A tryptophan in a loop near the target's N-terminus is the most distinctive residue of this site, which also takes in a helix face and a stretch near the C-terminus. The target is a GxxExxY protein from a Gemmatimonadaceae bacterium, possibly just one domain of it, and the binder is a nanobody. All structures and binding effects here are computed, and none has been measured.

Target: MARAHQATWETDRTEGTPDADLTHRVIGCFLVAYRGVGFGYPEAFYSAALEILFRDAGIRARREHGMDVMFRGVSLGRFRLDYLIEDSLILELKAGHQMPPGSRAQLLTYLRMAKKRVGLLLFFGPSPEIERVSL

Starting nanobody: EVQLVESGGGLVQAGGFLRLSCELRGSTISSYSMAWFRQAPGKEREFVAGMTSSGESAEFVKGRFTISRDNAKSTVYLQMSSLKPEDTAIYFCARGARGYSSFTPLYYVYWGRGTQVTVSS

In silico complex, binder last:
Amino acid sequence: MARAHQATWETDRTEGTPDADLTHRVIGCFLVAYRGVGFGYPEAFYSAALEILFRDAGIRARREHGMDVMFRGVSLGRFRLDYLIEDSLILELKAGHQMPPGSRAQLLTYLRMAKKRVGLLLFFGPSPEIERVSL
Amino acid sequence: EVQLVESGGGLVQAGGFLRLSCELRGSTISSYSMAWFRQAPGKEREFVAGMTSSGESAEFVKGRFTISRDNAKSTVYLQMSSLKPEDTAIYFCARGARGYSSFTPLYYVYWGRGTQVTVSS
Repeated sequence: MARAHQATWETDRTEGTPDADLTHRVIGCFLVAYRGVGFGYPEAFYSAALEILFRDAGIRARREHGMDVMFRGVSLGRFRLDYLIEDSLILELKAGHQMPPGSRAQLLTYLRMAKKRVGLLLFFGPSPEIERVSL
Repeated sequence: EVQLVESGGGLVQAGGFLRLSCELRGSTISSYSMAWFRQAPGKEREFVAGMTSSGESAEFVKGRFTISRDNAKSTVYLQMSSLKPEDTAIYFCARGARGYSSFTPLYYVYWGRGTQVTVSS
């Protein structure tokens, strides 16, 4: 059960590092979307709201980004990220009353497969939740 | 319904002390970022002190203001000492998202109505 995970303080004092600055800006957009749309909608509504907010903020975002899983030069199939931000940050969005089991593990798998270092698990629940996941 | 209720403000002489309280009703404080902001007339709301969901503190009024909590009472405190006229403001309590803390009001979802602190010279 991932709900009990505690996050460390992330402060504006870490601004200026590429990952910290980008995650800070993305989290801002997440909270604007949460307040603007409100709780209780399907995930797709939040994903669409974020697309507008990322565009307005000048953040390059690829929604529903597909990638191949490769084995010995052959594609085994494709997986799809909810968002790939600035070609570096993976976002996974969840909506509902509880964070689905295995959400953190799913994001870790996506980070490994896409060869990205940092992801954000963004939960549009009864209260908003954010989990930073890194390799 | 999550509701934040500040209390403990008032008029105090320069050099004095106050303790502000923020009671959270309808939920707990232990899993969330909690912060105190203040707003003087004509100015933007600014960060004073905060505590992350993991319990880490940040305090911008160095050496004078200290944040603490009482989980049993779902209450966060701001202990204010060596008060100065420039500390005069409305003080607001806020709760953020689980898993993130910031010095910027944008990152806080729930707000109290505020409590006035006036420091006379």

Numbering runs sequentially along each chain, with no antibody scheme. At the start, the binder's F47, T52, E56, A58, S101 and F103 gather around that tryptophan, W9. Its CDR3 also meets the target helix from H24 to R35 and the stretch from S127 to I130. Substitutions are always in the binder, and each step is made on, and compared with, the best design so far.

## Step 1: T52V and Y107F

With T52V in CDR2 and Y107F in CDR3, computed binding goes down sharply. T52 touches the target's W9, while Y107 lies along H24, I27, G28 and L31 and hydrogen-bonds to the backbone and side chain of H24. Both substitutions remove a hydroxyl, and either could be why no reliable pose emerges.

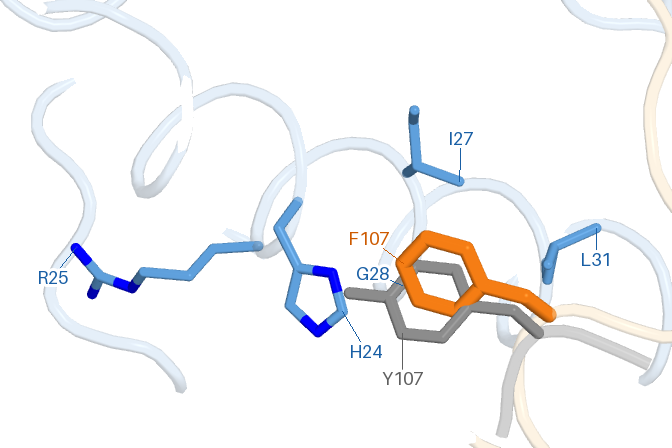
Y107F beside target H24, I27, G28 and L31, with the old side chain gray, the new one orange and target residues blue. Here and below, any dashes link polar atoms that lie close in one sampled model; a bond that most other predictions lack is treated as absent in the text.

## Step 2: R98Y and Y100T

R98Y and Y100T, both in CDR3, greatly reduce predicted binding and leave the pose uncertain. R98 pairs its backbone with the target's P128 and I130 and forms a salt bridge with E129, which tyrosine cannot replace. Threonine is probably too short to reproduce Y100's hydrogen bond to H24 and its packing against E10, I27 and I130.

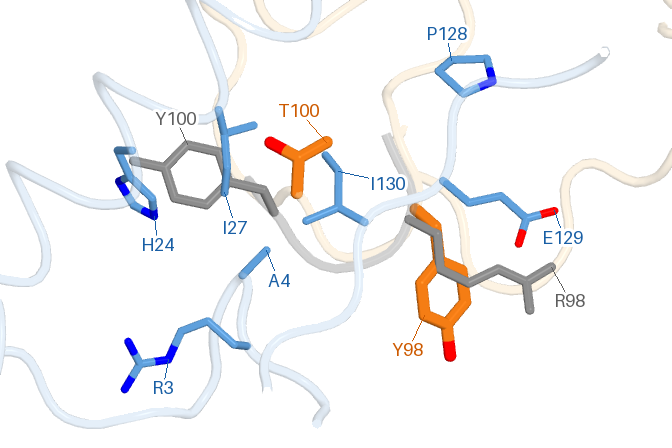
R98Y and Y100T with target H24, I27, P128, E129 and I130.

## Step 3: T28I and T104E

Predicted binding is improved by T28I and T104E, and both are carried forward. Position 28, in CDR1, has no stable target contact either way. In CDR3, T104 hydrogen-bonds to the target's D12, whereas E104 bonds to H24. That new partner may outweigh placing like charges together at D12 and losing the binder's E56 contact with W9, though neither substitution is tested alone.

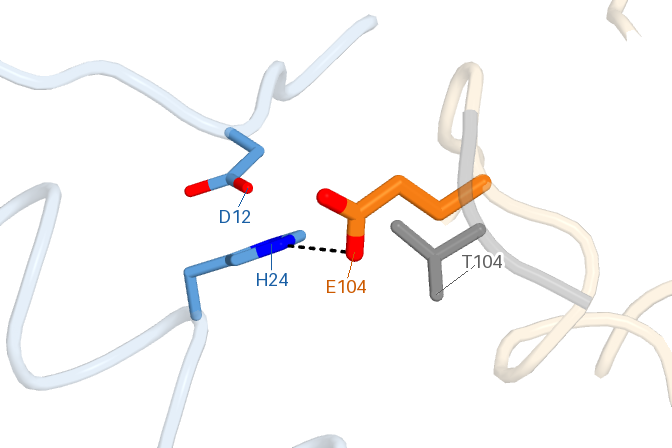
T104E with target D12 and H24.

## Step 4: Y100D and L106A

Computed binding falls steeply with Y100D and L106A. The nanobody adopts a different pose: D100 meets the target's R132, V133 and S134 instead of H24 and I27, and A106 touches H24 instead of making L106's backbone hydrogen bond to R35. The new contacts apparently cannot make up for the original fit.

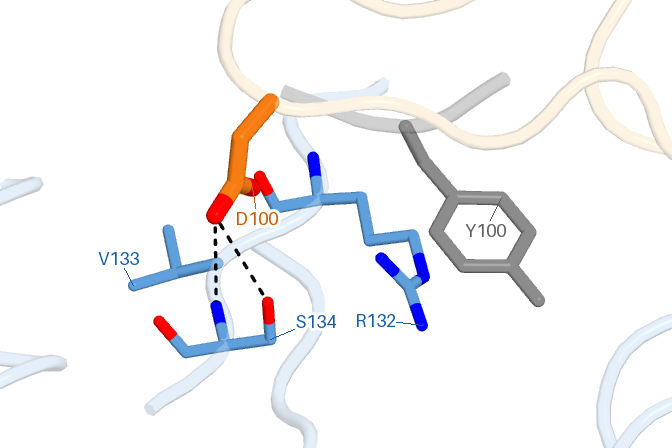
Y100D near target R132, V133 and S134, with the old binder laid onto the new pose.

## Step 5: T52G and Y107R

Pairing T52G with Y107R leaves predicted binding much reduced. Glycine gives up T52's packing against the target's A7 and W9, only grazing the latter. R107 retains the hydrogen bonds to H24 but loses I27, which suggests that hydrogen bonding alone may not replace a ring against this partly hydrophobic helix face.

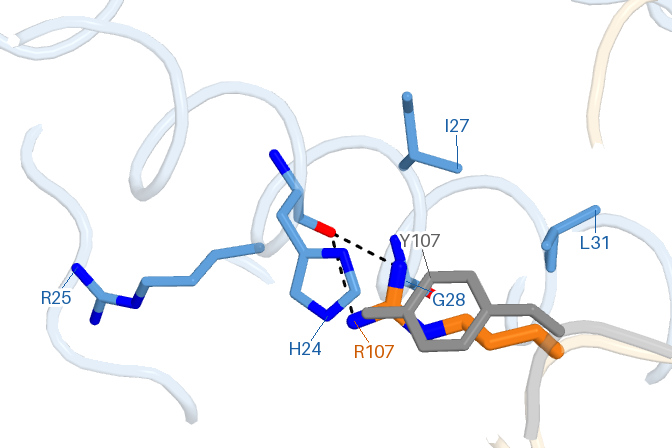
Y107R with target H24, I27, G28 and L31.

## Step 6: A97T and R98H

For A97T with R98H, computed binding goes down a long way. T97 keeps the target's P128 and adds L31. H98 still touches E129 and pairs with I130, but loses the salt bridge and the backbone bond to P128. The pose shifts, taking the binder's Y32 off S127 and its F47 and A58 off W9, so the cost seems spread across the interface.

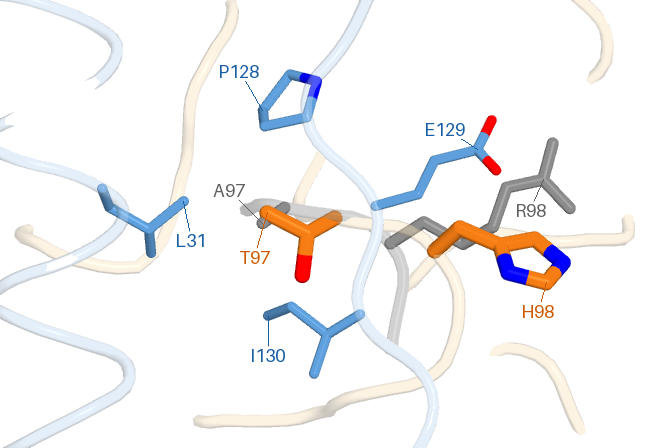
R98H and A97T with target L31, P128, E129 and I130.

## Step 7: S102W and Y108L

S102W and Y108L, both in CDR3, leave predicted binding essentially unchanged and are not kept. Two marginal residues become more engaged: W102 rests against the target's E10, T23, H24 and I27, and the L108 backbone bonds to R35. The shifted pose adds hydrogen bonds to E129, but the binder's F47 leaves W9 and R98 loses its backbone bond to P128. Gains and losses plausibly cancel.

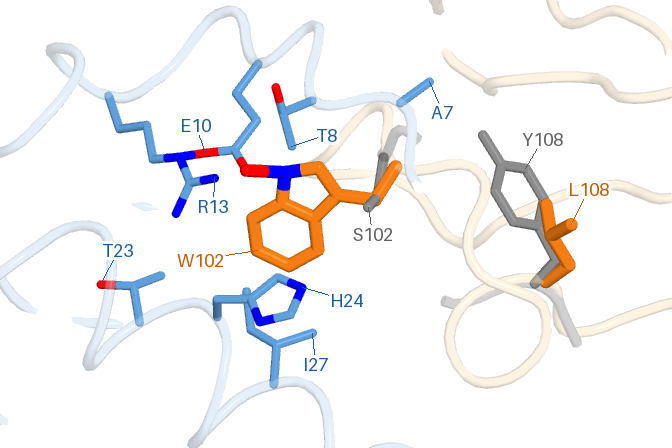
S102W and Y108L with target E10, T23, H24 and I27.

## Step 8: S33N and Y108L

Computed binding goes up with S33N and Y108L, and both join the best design so far. The contacts explain little: position 33, in CDR1, has no steady partner before or after, and L108 only brushes the target's R35. The pose shifts so that the binder's L106 reaches G28 while Y32 leaves S127, so the benefit may be indirect.

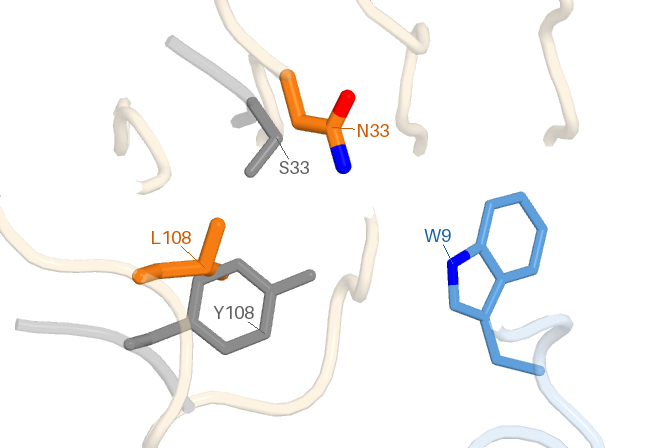
Y108L and S33N with target W9.

## Step 9: E56G and Y107R

Predicted binding is heavily reduced by E56G and Y107R, and no dependable pose remains. Removing E56 from CDR2 should relieve repulsion from the target's E10, although glycine may also loosen the loop. Any relief seems too small to offset replacing Y107 on the helix.

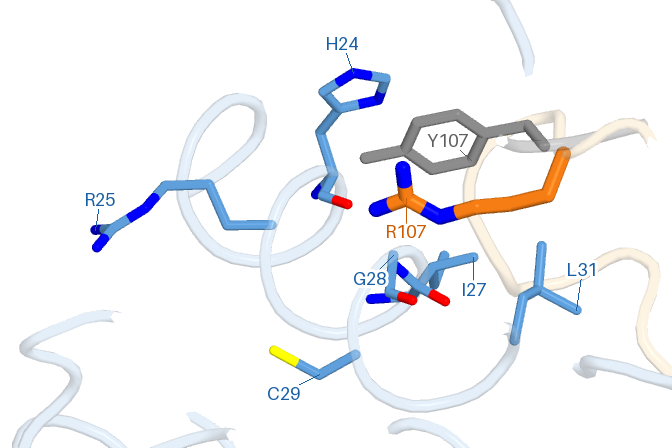
Y107R near target H24, I27, G28 and L31, with the variant laid onto the earlier design's pose.

## Step 10: Y107N and V109S

Y107N with V109S sends computed binding far down, without a trustworthy pose. Asparagine can hydrogen-bond but lacks the tyrosine's reach across the target's H24 to L31, and serine removes the nonpolar surface that V109 sets against P128. Both losses could matter.

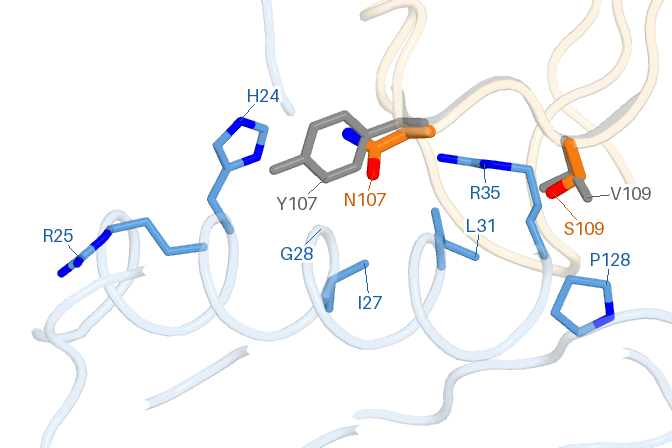
Y107N and V109S near target H24, I27, L31 and P128, with the variant laid onto the earlier design's pose.

## Step 11: A58E and F103Y

With A58E in CDR2 and F103Y in CDR3, predicted binding is about the same, and the pair is not adopted. Both original residues touch the target's W9, and in the shifted pose neither replacement holds a steady contact. These particular contacts therefore look dispensable.

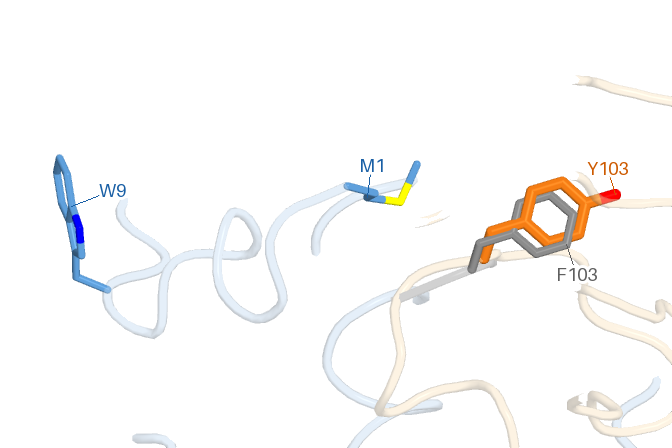
F103Y with target M1 and W9.

## Step 12: R98F and L106W

A large drop in computed binding follows R98F and L106W, and the complex cannot be placed with confidence. Phenylalanine removes the positive charge beside the target's E129. L106 now fits against G28 and V32 with its backbone bonded to R35, and tryptophan may be too bulky for that spot.

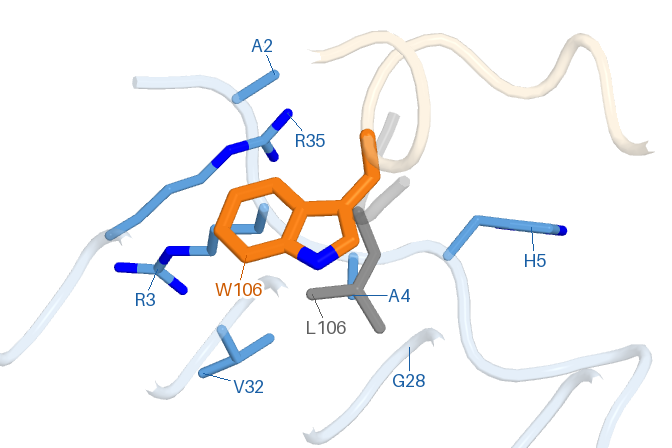
L106W with target G28, V32 and R35.

## Step 13: S101K and Y107H

S101K and Y107H reduce predicted binding severely. In the best design so far, S101 hydrogen-bonds to the target's D12 through both backbone and side chain. K101 moves to T11, despite a charge that might seem to suit an aspartate. H107 bonds to the backbone of H24 and G28 but loses the bond to the H24 side chain, and the shift pulls the binder's L106 off G28.

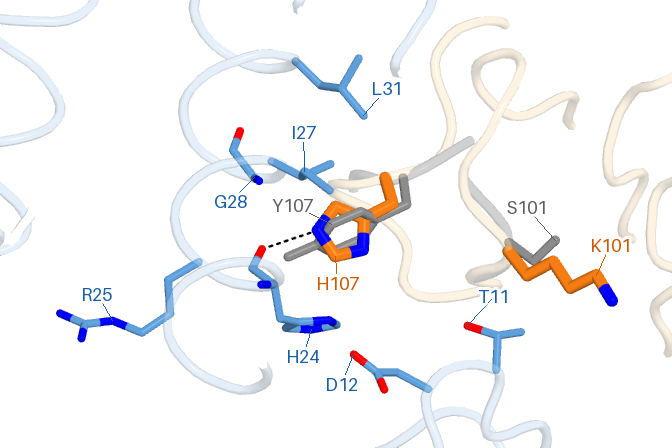
Y107H and S101K with target T11, D12, H24, G28 and L31.

## Step 14: R98S and Y100F

Computed binding goes down markedly with R98S and Y100F, and no convincing pose is found. Serine lacks the long arm that R98 lays against the target's E129. Phenylalanine keeps a ring that could cover T11, H24 and I27, but has no hydroxyl to offer H24.

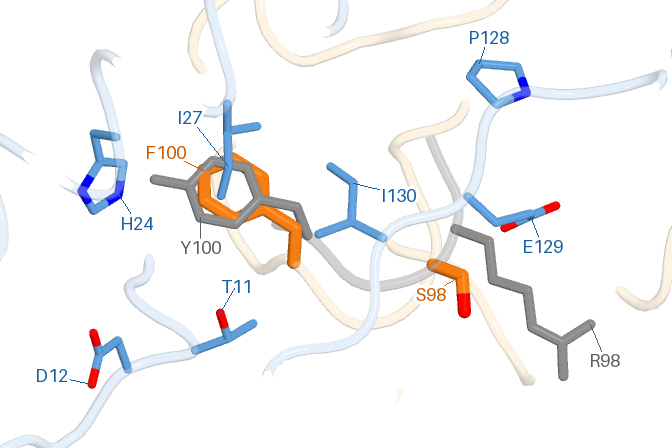
Y100F and R98S with target T11, H24, I27, E129 and I130.

## Step 15: T52V and Y100F

Combining T52V with Y100F also reduces predicted binding greatly, again with an unresolved pose. T52 no longer has a steady target contact, which casts suspicion on the lost hydrogen bond from Y100 to the target's H24. Still, T52 could be supporting the shape of CDR2, and T52V also accompanied the drop in step 1.

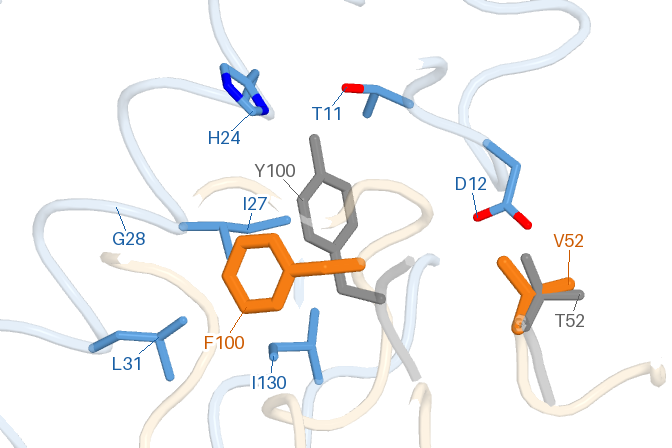
Y100F and T52V near target T11, H24 and I27, with the variant laid onto the earlier design's pose.

## Step 16: S101V and Y107M

Under S101V and Y107M, computed binding goes down, though less drastically. V101 loses the target's D12, and the pose shifts the binder's F103 away from W9. M107 cannot reproduce the hydrogen bonds to H24, but it still covers H24, I27, G28 and L31. That retained packing may soften the loss.

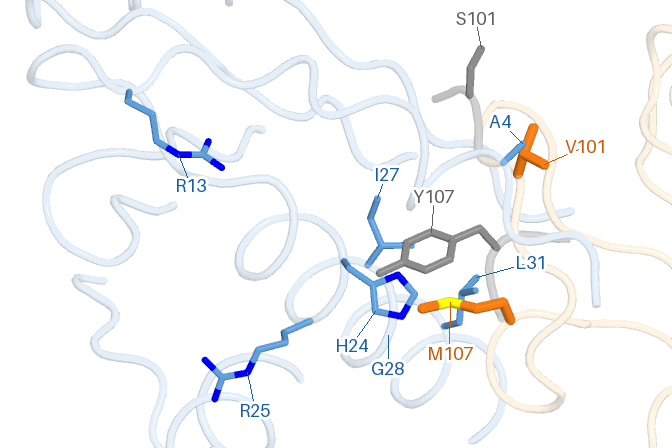
Y107M and S101V with target H24, I27, G28 and L31.

## Step 17: T52I and Y107R

Predicted binding is far weaker with T52I and Y107R, and the pose is too uncertain to interpret. Isoleucine adds bulk at a position with no steady target contact. Arginine at 107 has now accompanied a large loss with three different partners, making it the likelier cause.

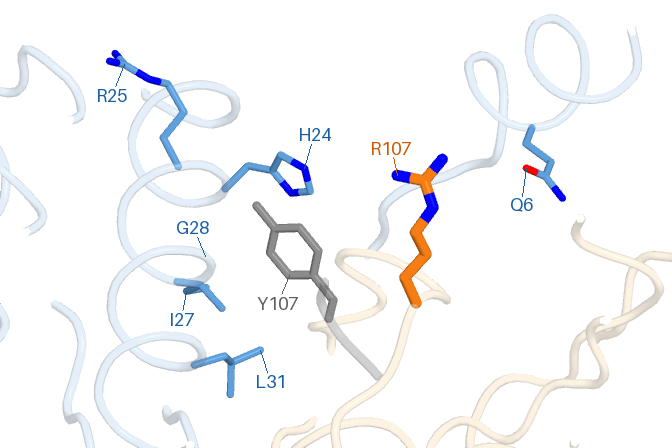
Y107R near target H24, I27, G28 and L31, with the variant laid onto the earlier design's pose.

## Step 18: S53P and L108T

S53P and L108T lower computed binding. Position 53, in CDR2, stays clear of the target, while T108 gains a backbone hydrogen bond to the target's R35 in a shifted pose. These contacts do not explain the decline, although proline might strain the loop.

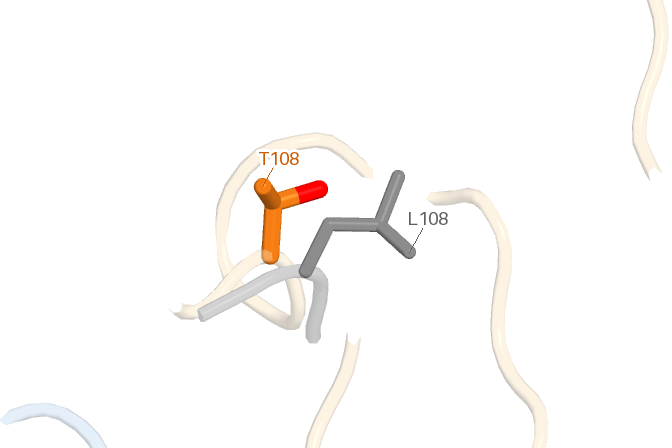
L108T, with no target residue close enough to be drawn.

## The resulting design

The best design overall comes from step 8 and carries T28I, S33N, T104E and Y108L. Its predicted binding is much improved over the start, and its interface is modelled with confidence.

Final nanobody: EVQLVESGGGLVQAGGFLRLSCELRGSIISSYNMAWFRQAPGKEREFVAGMTSSGESAEFVKGRFTISRDNAKSTVYLQMSSLKPEDTAIYFCARGARGYSSFEPLYLVYWGRGTQVTVSS

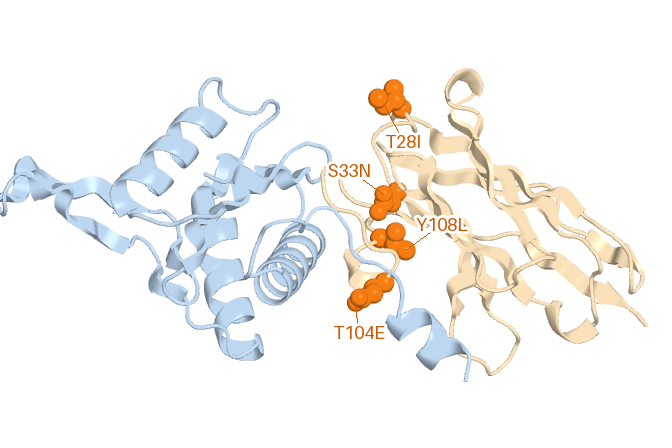
The whole final complex, with the target pale blue, the binder pale orange and side chains that differ from the start as orange spheres.

## What this target wants

The predictions favor a CDR3 built around the target's H24 and its helix. Tyrosines at binder positions 100 and 107 each combine a ring for packing with hydrogen bonding to H24, and glutamate at 104 adds another partner for that histidine. Beside them, the models favor a small polar serine at 101 for the target's D12 and a medium-sized leucine at 106 for G28 and V32. Arginine at 98 lies along E129 and pairs its backbone with P128 and I130, while the nonpolar A97 and V109 flank P128. For all its prominence, the target's W9 seems more forgiving, at least of changes at binder positions 58 and 103.

Substitutions came in pairs, so individual preferences remain inferences. With that limit, the predictions argue against replacing the binder's R98, Y100 or Y107, even with a similar ring, and advise caution at T52, S101 and L106. They favor preserving the existing CDR3 fit over adding contacts that displace it.